Scientist: The target is a cupin domain-containing protein from Rhizobium leguminosarum: MATALKVELASLRQGDGLTAAFEGRAHEAPVSFFEVDMKEGGSVPLHRHPYAELWIVADGEVAFTVDGESGPARIGEVVIVPAGIAHCFQNTGRGRLQMTCIHASDTFITEWL

The starting binder is a nanobody, numbered sequentially along its chain: QVQLVESGGGLVQTGDSLRLSCAASGRTDSIDIMGWFRQAPGKERELVAAIFLDFPSTYYADFAKGRFTISRDNAKNMLYLRMSSLKPEDTAVYYCAAPGAGYTTLSIDEFDYWGQGTQVTVSS

Structure prediction before any mutation:
């Protein structure tokens, strides 16, 4: 018998926001992710994790700061944030930013700075 | 251009619960984070909790974890802080606050908009 499980991303959204949050612990999966859907001008302030994080841009453009160094990321690029490194980002593009932020942990652990 | 007004403070006993409210008005369309700060007598103002309005994340100070819950009613532009298991050391003026444009941290100096505060007194 197939035992694949499916979860609708829409069911992982909270409040009126469109970003979904998935913690793998609930599904015995070793990773967590945000499926970011962020309005123009939206941002996440400086923070860090005890694990690495990867950002895959699906649509739009993100401006990041990682370890004090800033730059843009666009479709076709992966941003790699090493464990323990302070980072933030902002949607500086036109329209909504859509990207997947993969956390190398089965639960979110965030130190806001 | 943004006005924040707190309400719901008062005198309660140790172990009680209390819900604070913050009404936001004015040009609120640019606000992405709202938070509660508190200032006890003789102490510096400190961040209690913050909620992101367009991202599914919250912040709680260590003393607030497990006891306080921040929430938002976006339709009413209302921010809430539900405080339970209150202790005398929670006695403080509680402020609703929001950062200005271009904020990069949750440091107090990034917060440009403040309410006038509401007093919470927890008796033993």

All structures and outcomes here are computed predictions, so real binding may differ.

The first mutant combines P56S and S57V in CDR2. Binder Pro56 rests against target Gln14, Thr19, Ala21 and Phe34, while Ser57 grazes target Trp112. Is the pair expected to enhance or reduce affinity?

Colleague: It is expected to reduce it sharply, and no reliable bound arrangement emerges. Losing proline's shape may unsettle the loop, but this mutant cannot separate the two substitutions.

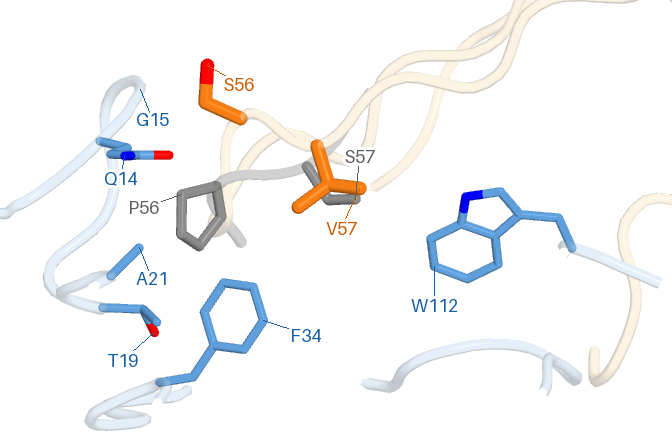
P56S and S57V near target Gln14, Phe34 and Trp112, with old side chains gray, new ones orange and target residues blue. Each close-up shows one of several predicted models, with close polar atoms joined by dashes; the text goes by what most predictions agree on, which may be fewer bonds.

Scientist: Binder Phe55 contacts target Thr19, Phe34 and Val44. Would you estimate that F55I, with S57E at the lightly engaged serine, strengthens, weakens or preserves binding?

Colleague: Weakens, by this estimate. Ile55 retains only target Thr19, and Glu57 meets target Phe34. Hydrogen bonds appear elsewhere, but binder Asp32 loses its salt bridge. Isoleucine probably covers this hydrophobic patch less well, and glutamate's charge may suit it poorly.

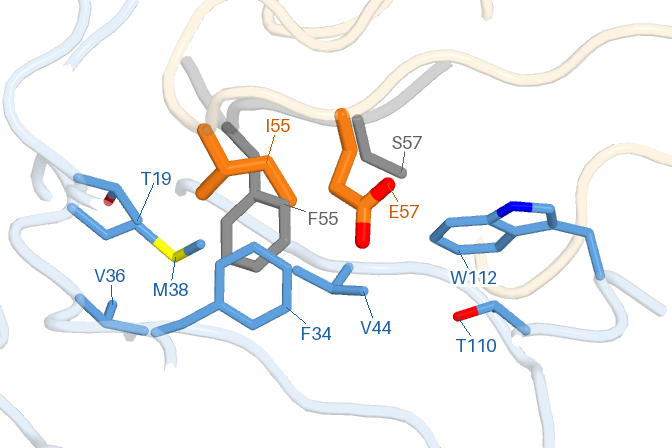
F55I and S57E near target Thr19, Phe34 and Val44.

Scientist: In CDR3, Leu106 touches target Pro45 and Trp112 and shares a backbone hydrogen bond with target Leu113. What is the net effect of L106G?

Colleague: Essentially none is predicted, so the parent sequence stays. Gly106 takes over binder Thr104's backbone bond to target Leu46, while binder Ser107 and Ile108 reach target Leu113 and Pro45, respectively. The loop seems to compensate by rearranging.

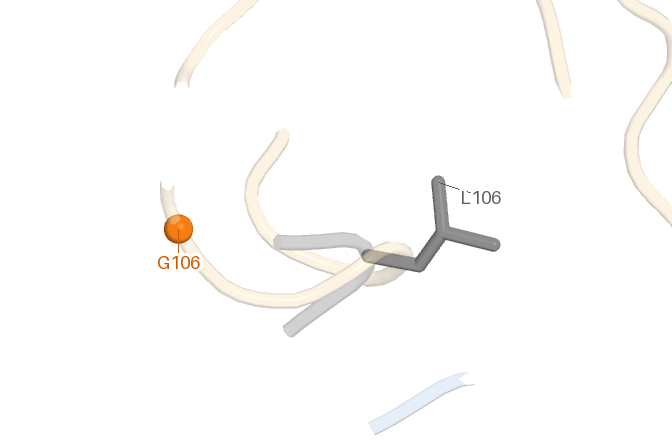
L106G, with the old binder laid onto the new pose.

Scientist: In CDR2, Phe52 lies against target Pro45 and Trp112. Does F52V, with S57K at the serine skimming that tryptophan, undermine the parent sequence?

Colleague: Yes, predicted binding falls. Val52 loses target Pro45, and binder Asp32 loses its salt bridge. Lys57 reaches target Phe34, Val44, Thr110 and Trp112, but that apparently cannot make up the difference.

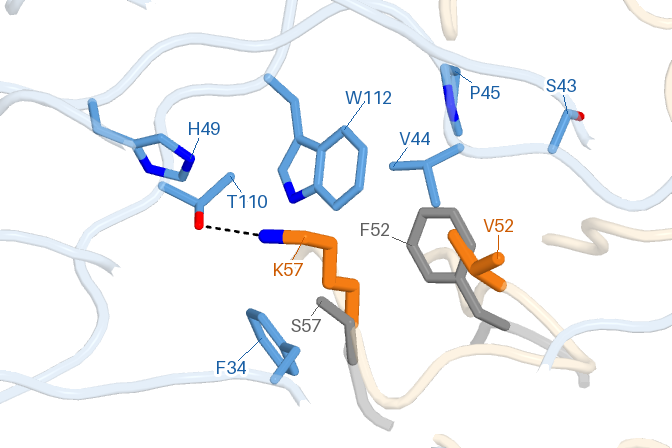
F52V and S57K near target Phe34, Pro45 and Trp112.

Scientist: Can I order P56I, replacing the proline against target Thr19 and Phe34, without worrying about losing binding?

Colleague: No, binding is predicted to drop steeply, with no convincing complex. Isoleucine is hydrophobic too, which suggests that proline's compact ring or its restriction of the backbone is what matters.

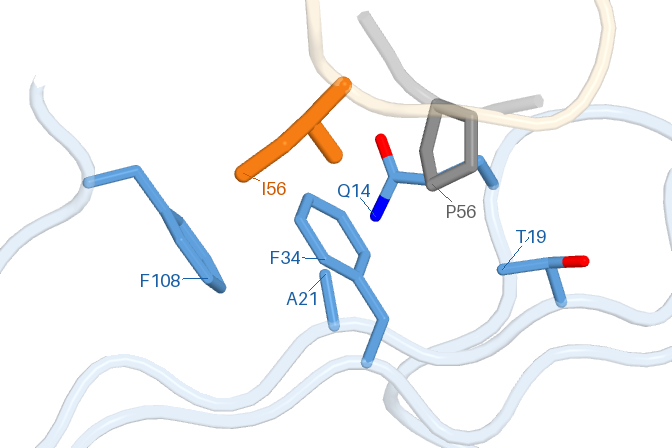
P56I near target Gln14, Thr19, Ala21 and Phe34.

Scientist: Ile33 in CDR1 touches target Pro45, and Thr104 in CDR3 pairs its backbone with target Leu46. What verdict would you give I33T with T104V?

Colleague: Strongly unfavourable; predicted binding goes down and the nanobody has no dependable placement. A nonpolar contact becomes more polar while another position loses a hydroxyl, and either could be responsible.

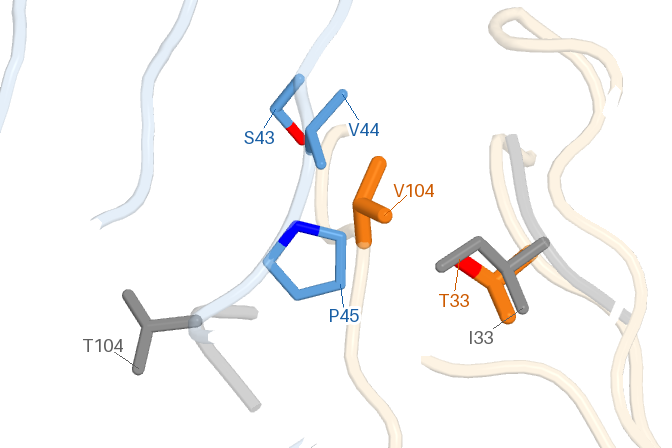
I33T and T104V laid onto the earlier pose, near target Ser43, Val44 and Pro45.

Scientist: Is T104S alone, at that same backbone contact with target Leu46, expected to enhance or reduce affinity?

Colleague: Neither is expected, and it is not carried forward. Serine preserves the backbone hydrogen bond, so threonine's methyl group looks dispensable.

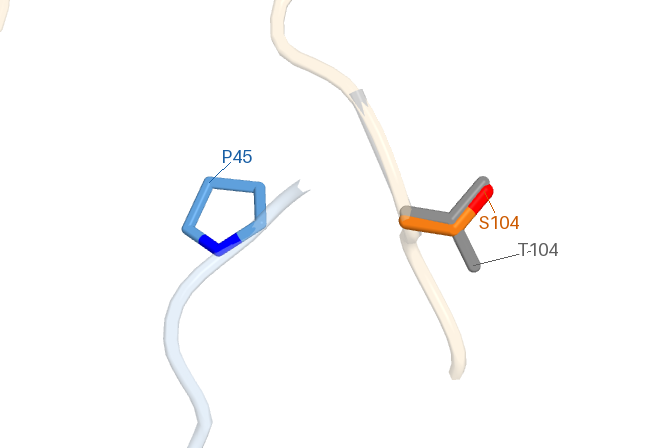
T104S near target Pro45.

Scientist: What is your best estimate for P56T, where the proline meets target Gln14, Thr19, Ala21 and Phe34?

Colleague: It greatly weakens binding, by this estimate, leaving no trustworthy complex. Threonine is close to proline in size, so size alone is probably insufficient without the ring.

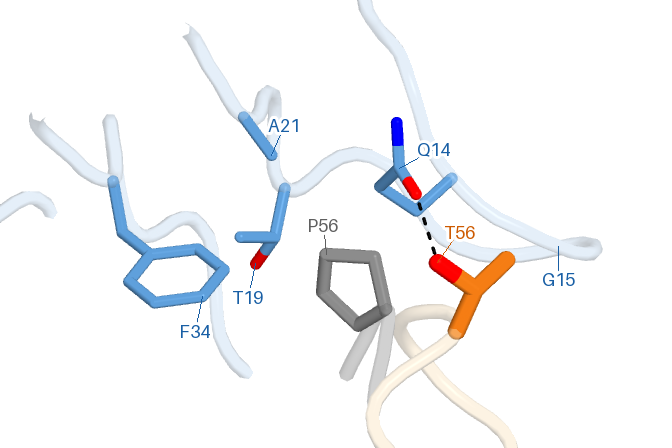
P56T near target Gln14, Thr19, Ala21 and Phe34.

Scientist: I33K changes the isoleucine on target Pro45, and P56D the proline on target Phe34 and its neighbours. What is their combined effect?

Colleague: A large net loss in predicted binding, with no settled binding mode. Burying charges at nonpolar contacts is probably costly, though losing the proline might suffice.

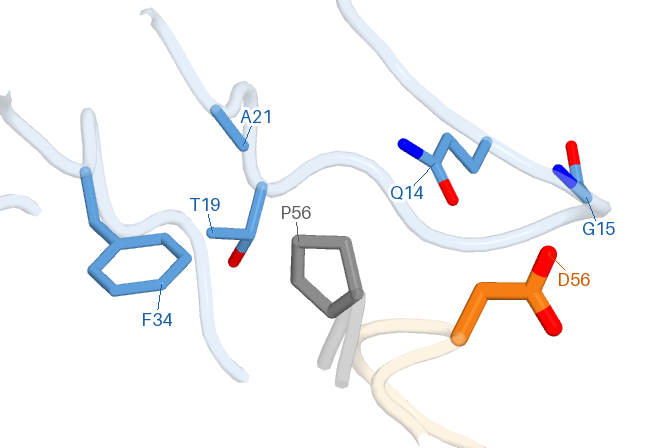
P56D laid onto the earlier pose, near target Thr19, Ala21 and Phe34.

Scientist: Does L106F, enlarging the leucine on target Pro45 and Trp112, undermine what the parent sequence does well?

Colleague: Yes, in the prediction it does. Phe106 keeps both contacts but loses the backbone hydrogen bond to target Leu113. The bulkier ring may push the loop out of position.

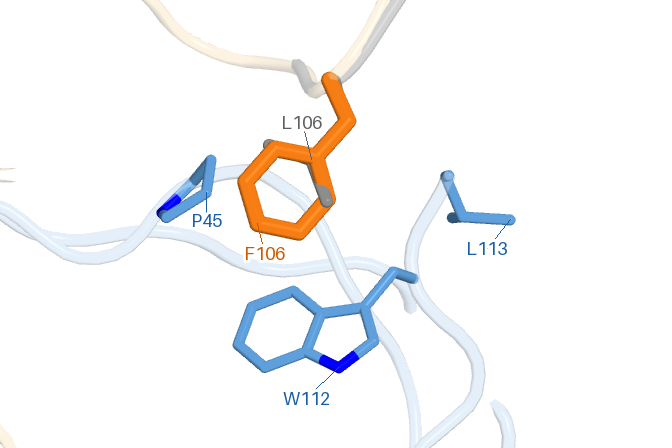
L106F near target Pro45, Trp112 and Leu113.

Scientist: Can I safely order P56L, putting leucine where proline meets the target patch around Thr19 and Phe34?

Colleague: No, binding is expected to drop. Leu56 touches target Gln14, Ala21 and Phe108 but leaves Thr19 and Phe34, and binder Asn74 loses its hydrogen bond to target Asp16. The longer side chain seems to fit only by disturbing other contacts.

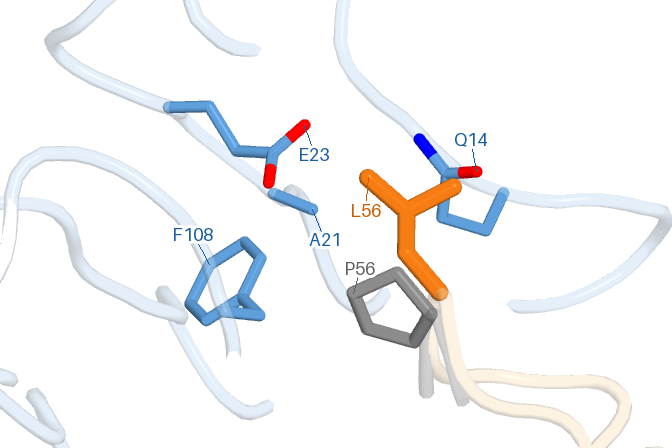
P56L near target Gln14, Ala21 and Phe108, with the old binder laid onto the new pose.

Scientist: Asp32 in CDR1 forms a salt bridge with target Lys39, and Thr105 in CDR3 leans on target Leu46. What is your verdict on D32T with T105P?

Colleague: Very unfavourable; computed binding plunges, and no credible arrangement remains. Proline could distort CDR3 beside its backbone hydrogen bonds, but the lost charge may also contribute.

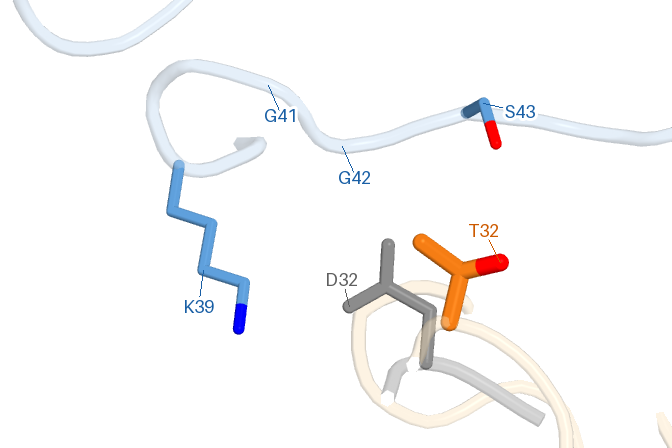
D32T near target Lys39, Gly42 and Ser43.

Scientist: Is F52I, replacing the ring against target Pro45 and Trp112, expected to raise or lower affinity?

Colleague: It is expected to lower it. Ile52 keeps both partners and binder Ser57 settles against target Trp112, so the contacts do not explain this. Perhaps a flat aromatic face fits those target rings better.

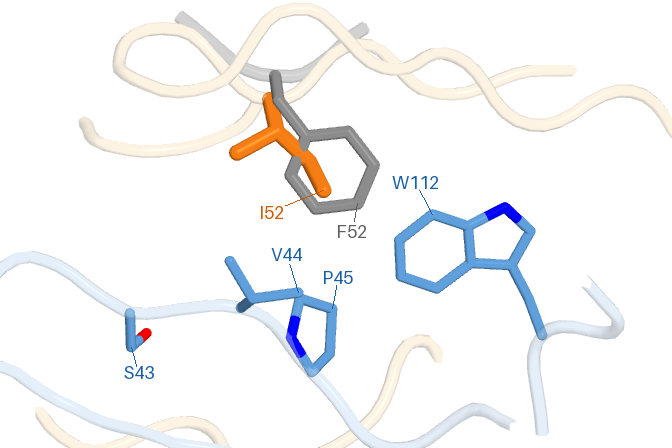
F52I near target Pro45 and Trp112.

Scientist: D32N neutralises the partner of target Lys39, and S57F enlarges the serine brushing target Trp112. Does the pair strengthen, weaken or preserve binding?

Colleague: Weakens, by this estimate. Asn32 hydrogen-bonds to the target's Gly41 backbone and touches its Gly42, while Phe57 meets target Phe34 and Trp112. The salt bridge disappears and binder Pro56 leaves target Ala21, so the added contacts may come at the expense of fit.

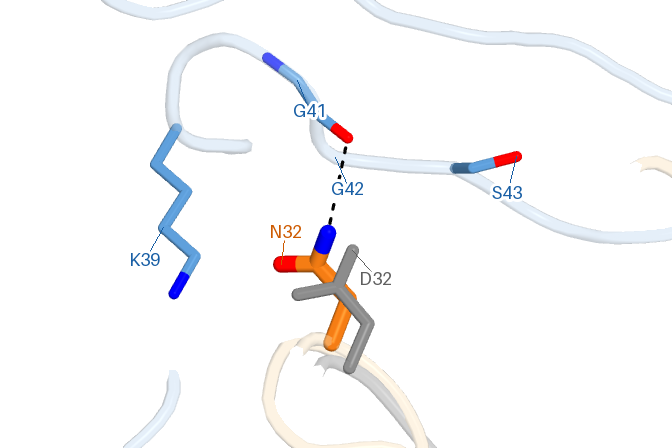
D32N near target Lys39, Gly41 and Gly42.

Scientist: What is the net effect of F52P, again at the contact with target Pro45 and Trp112?

Colleague: A net loss in predicted binding. Pro52 makes no lasting contact, and binder Asp32 trades its salt bridge for a bond to the target's Ser43 backbone. Proline probably lacks the reach of phenylalanine.

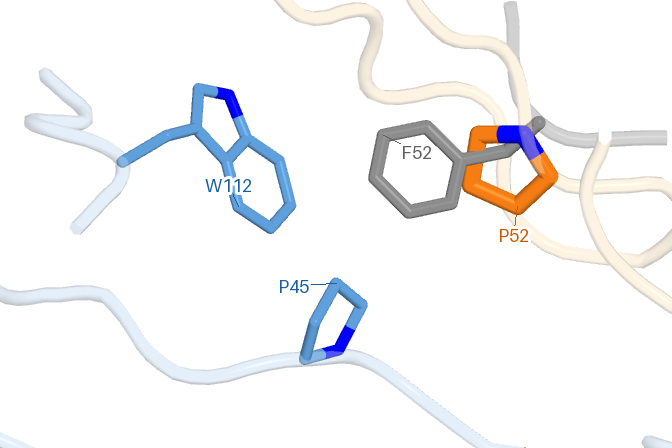
F52P near target Pro45 and Trp112.

Scientist: Tyr59 in CDR2 rests on target Trp112, while Ile108 in CDR3 has no consistent partner. Does Y59I with I108L undermine the parent sequence?

Colleague: No, it is predicted to build on it, and this mutant becomes the parent sequence. Ile59 still touches target Trp112, and Leu108 remains unengaged. Binder Ile31 gains a backbone hydrogen bond to target Lys39, and binder Asp32 and Tyr103 gain bonds to target Ser43. Asp32's salt bridge goes, as does binder Leu106's contact with target Trp112. The loops may seat better, but neither substitution can be credited alone.

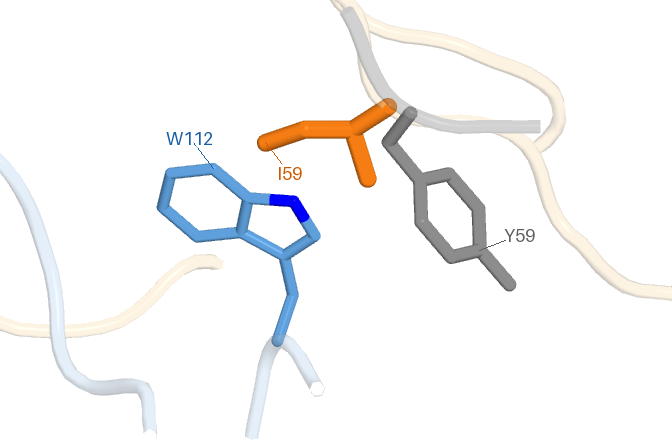
Y59I near target Trp112.

Scientist: Tyr103 in CDR3 now hydrogen-bonds to target Ser43 and Gln90 and covers target Pro45. Can I order Y103S with P56Y, at the proline facing target Phe34, without losing binding?

Colleague: No, modelled binding drops severely, and the placement becomes uncertain. Tyrosine may crowd the proline's site while serine gives up aromatic packing, though their effects are inseparable here.

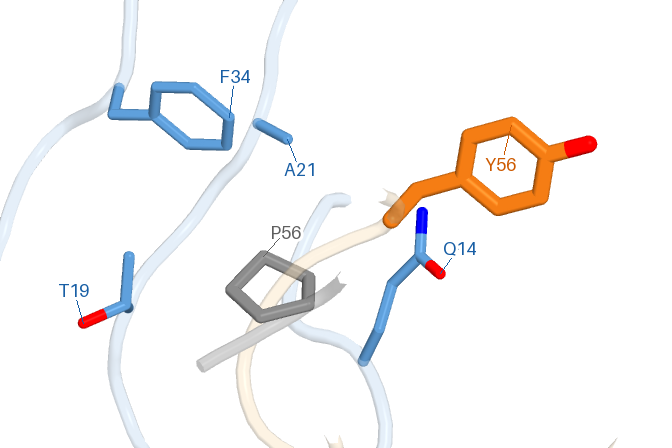
P56Y near target Gln14, Thr19, Ala21 and Phe34.

Scientist: What verdict would you give F52T, at the ring contacting target Pro45 and Trp112?

Colleague: Strongly unfavourable; predicted binding goes far down. Thr52 holds neither partner and the nanobody shifts, moving binder Pro56 from target Thr19, Ala21 and Phe34 onto Trp112. The phenylalanine seems to help position the whole loop.

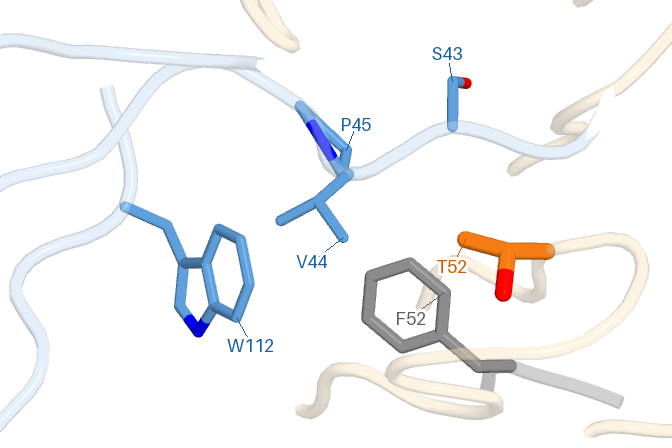
F52T near target Val44, Pro45 and Trp112.

Scientist: Asp54 in CDR2 only skims target Gly17, Leu18, Thr19 and Lys39. Is D54E expected to enhance or reduce affinity?

Colleague: It is expected to enhance it, and joins the parent sequence. Glu54 lies against target Gly17 and Lys39 and forms a salt bridge with target Arg96, although binder Pro56 leaves target Ala21. The extra methylene probably brings the same negative charge within reach of the arginine.

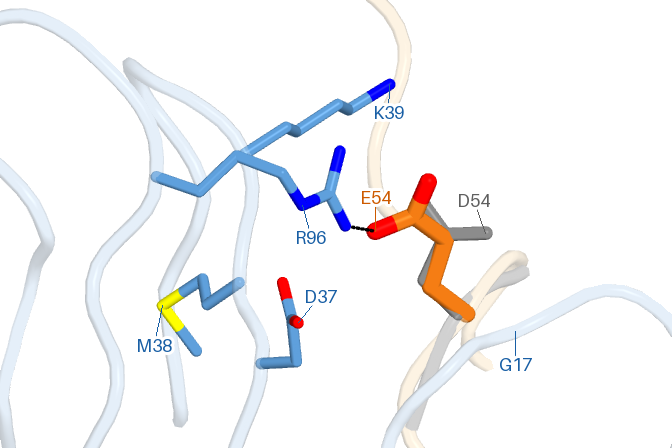
D54E near target Gly17, Lys39 and Arg96.

Scientist: Which design is best overall?

Colleague: The one carrying D54E, Y59I and I108L, predicted to bind far better than the start, with a confidently modelled interface: QVQLVESGGGLVQTGDSLRLSCAASGRTDSIDIMGWFRQAPGKERELVAAIFLEFPSTIYADFAKGRFTISRDNAKNMLYLRMSSLKPEDTAVYYCAAPGAGYTTLSLDEFDYWGQGTQVTVSS

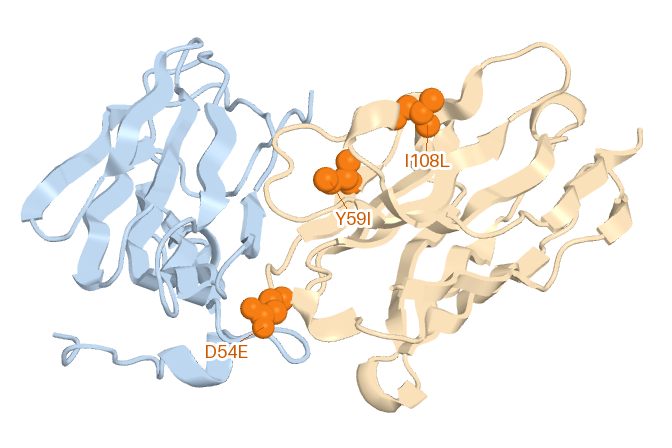
The final complex, with the target pale blue, the binder pale orange and side chains differing from the start as orange spheres.

Scientist: What does this target want from a binder?

Colleague: The predictions favour a hydrophobic core in CDR2, with aromatic Phe52 on target Pro45 and Trp112, and Pro56 on target Gln14, Thr19 and Phe34. Binder Phe55, on target Thr19, Phe34 and Val44, also looks worth keeping, though its evidence comes from a double substitution.

Around that core, they favour glutamate at binder position 54 to reach target Arg96, and binder Ile59 together with Leu108. CDR1 and CDR3 add hydrogen bonds involving the backbone, reaching target Lys39, Ser43 and Leu46. The binder tolerates serine at 104 or glycine at 106, and can do without Asp32's salt bridge.

They argue against replacing binder Pro56, putting smaller nonaromatic residues at 52, or using phenylalanine at 106. Larger residues at 57 and polar ones at 33 appear only in unfavourable pairs, so their individual effects remain uncertain.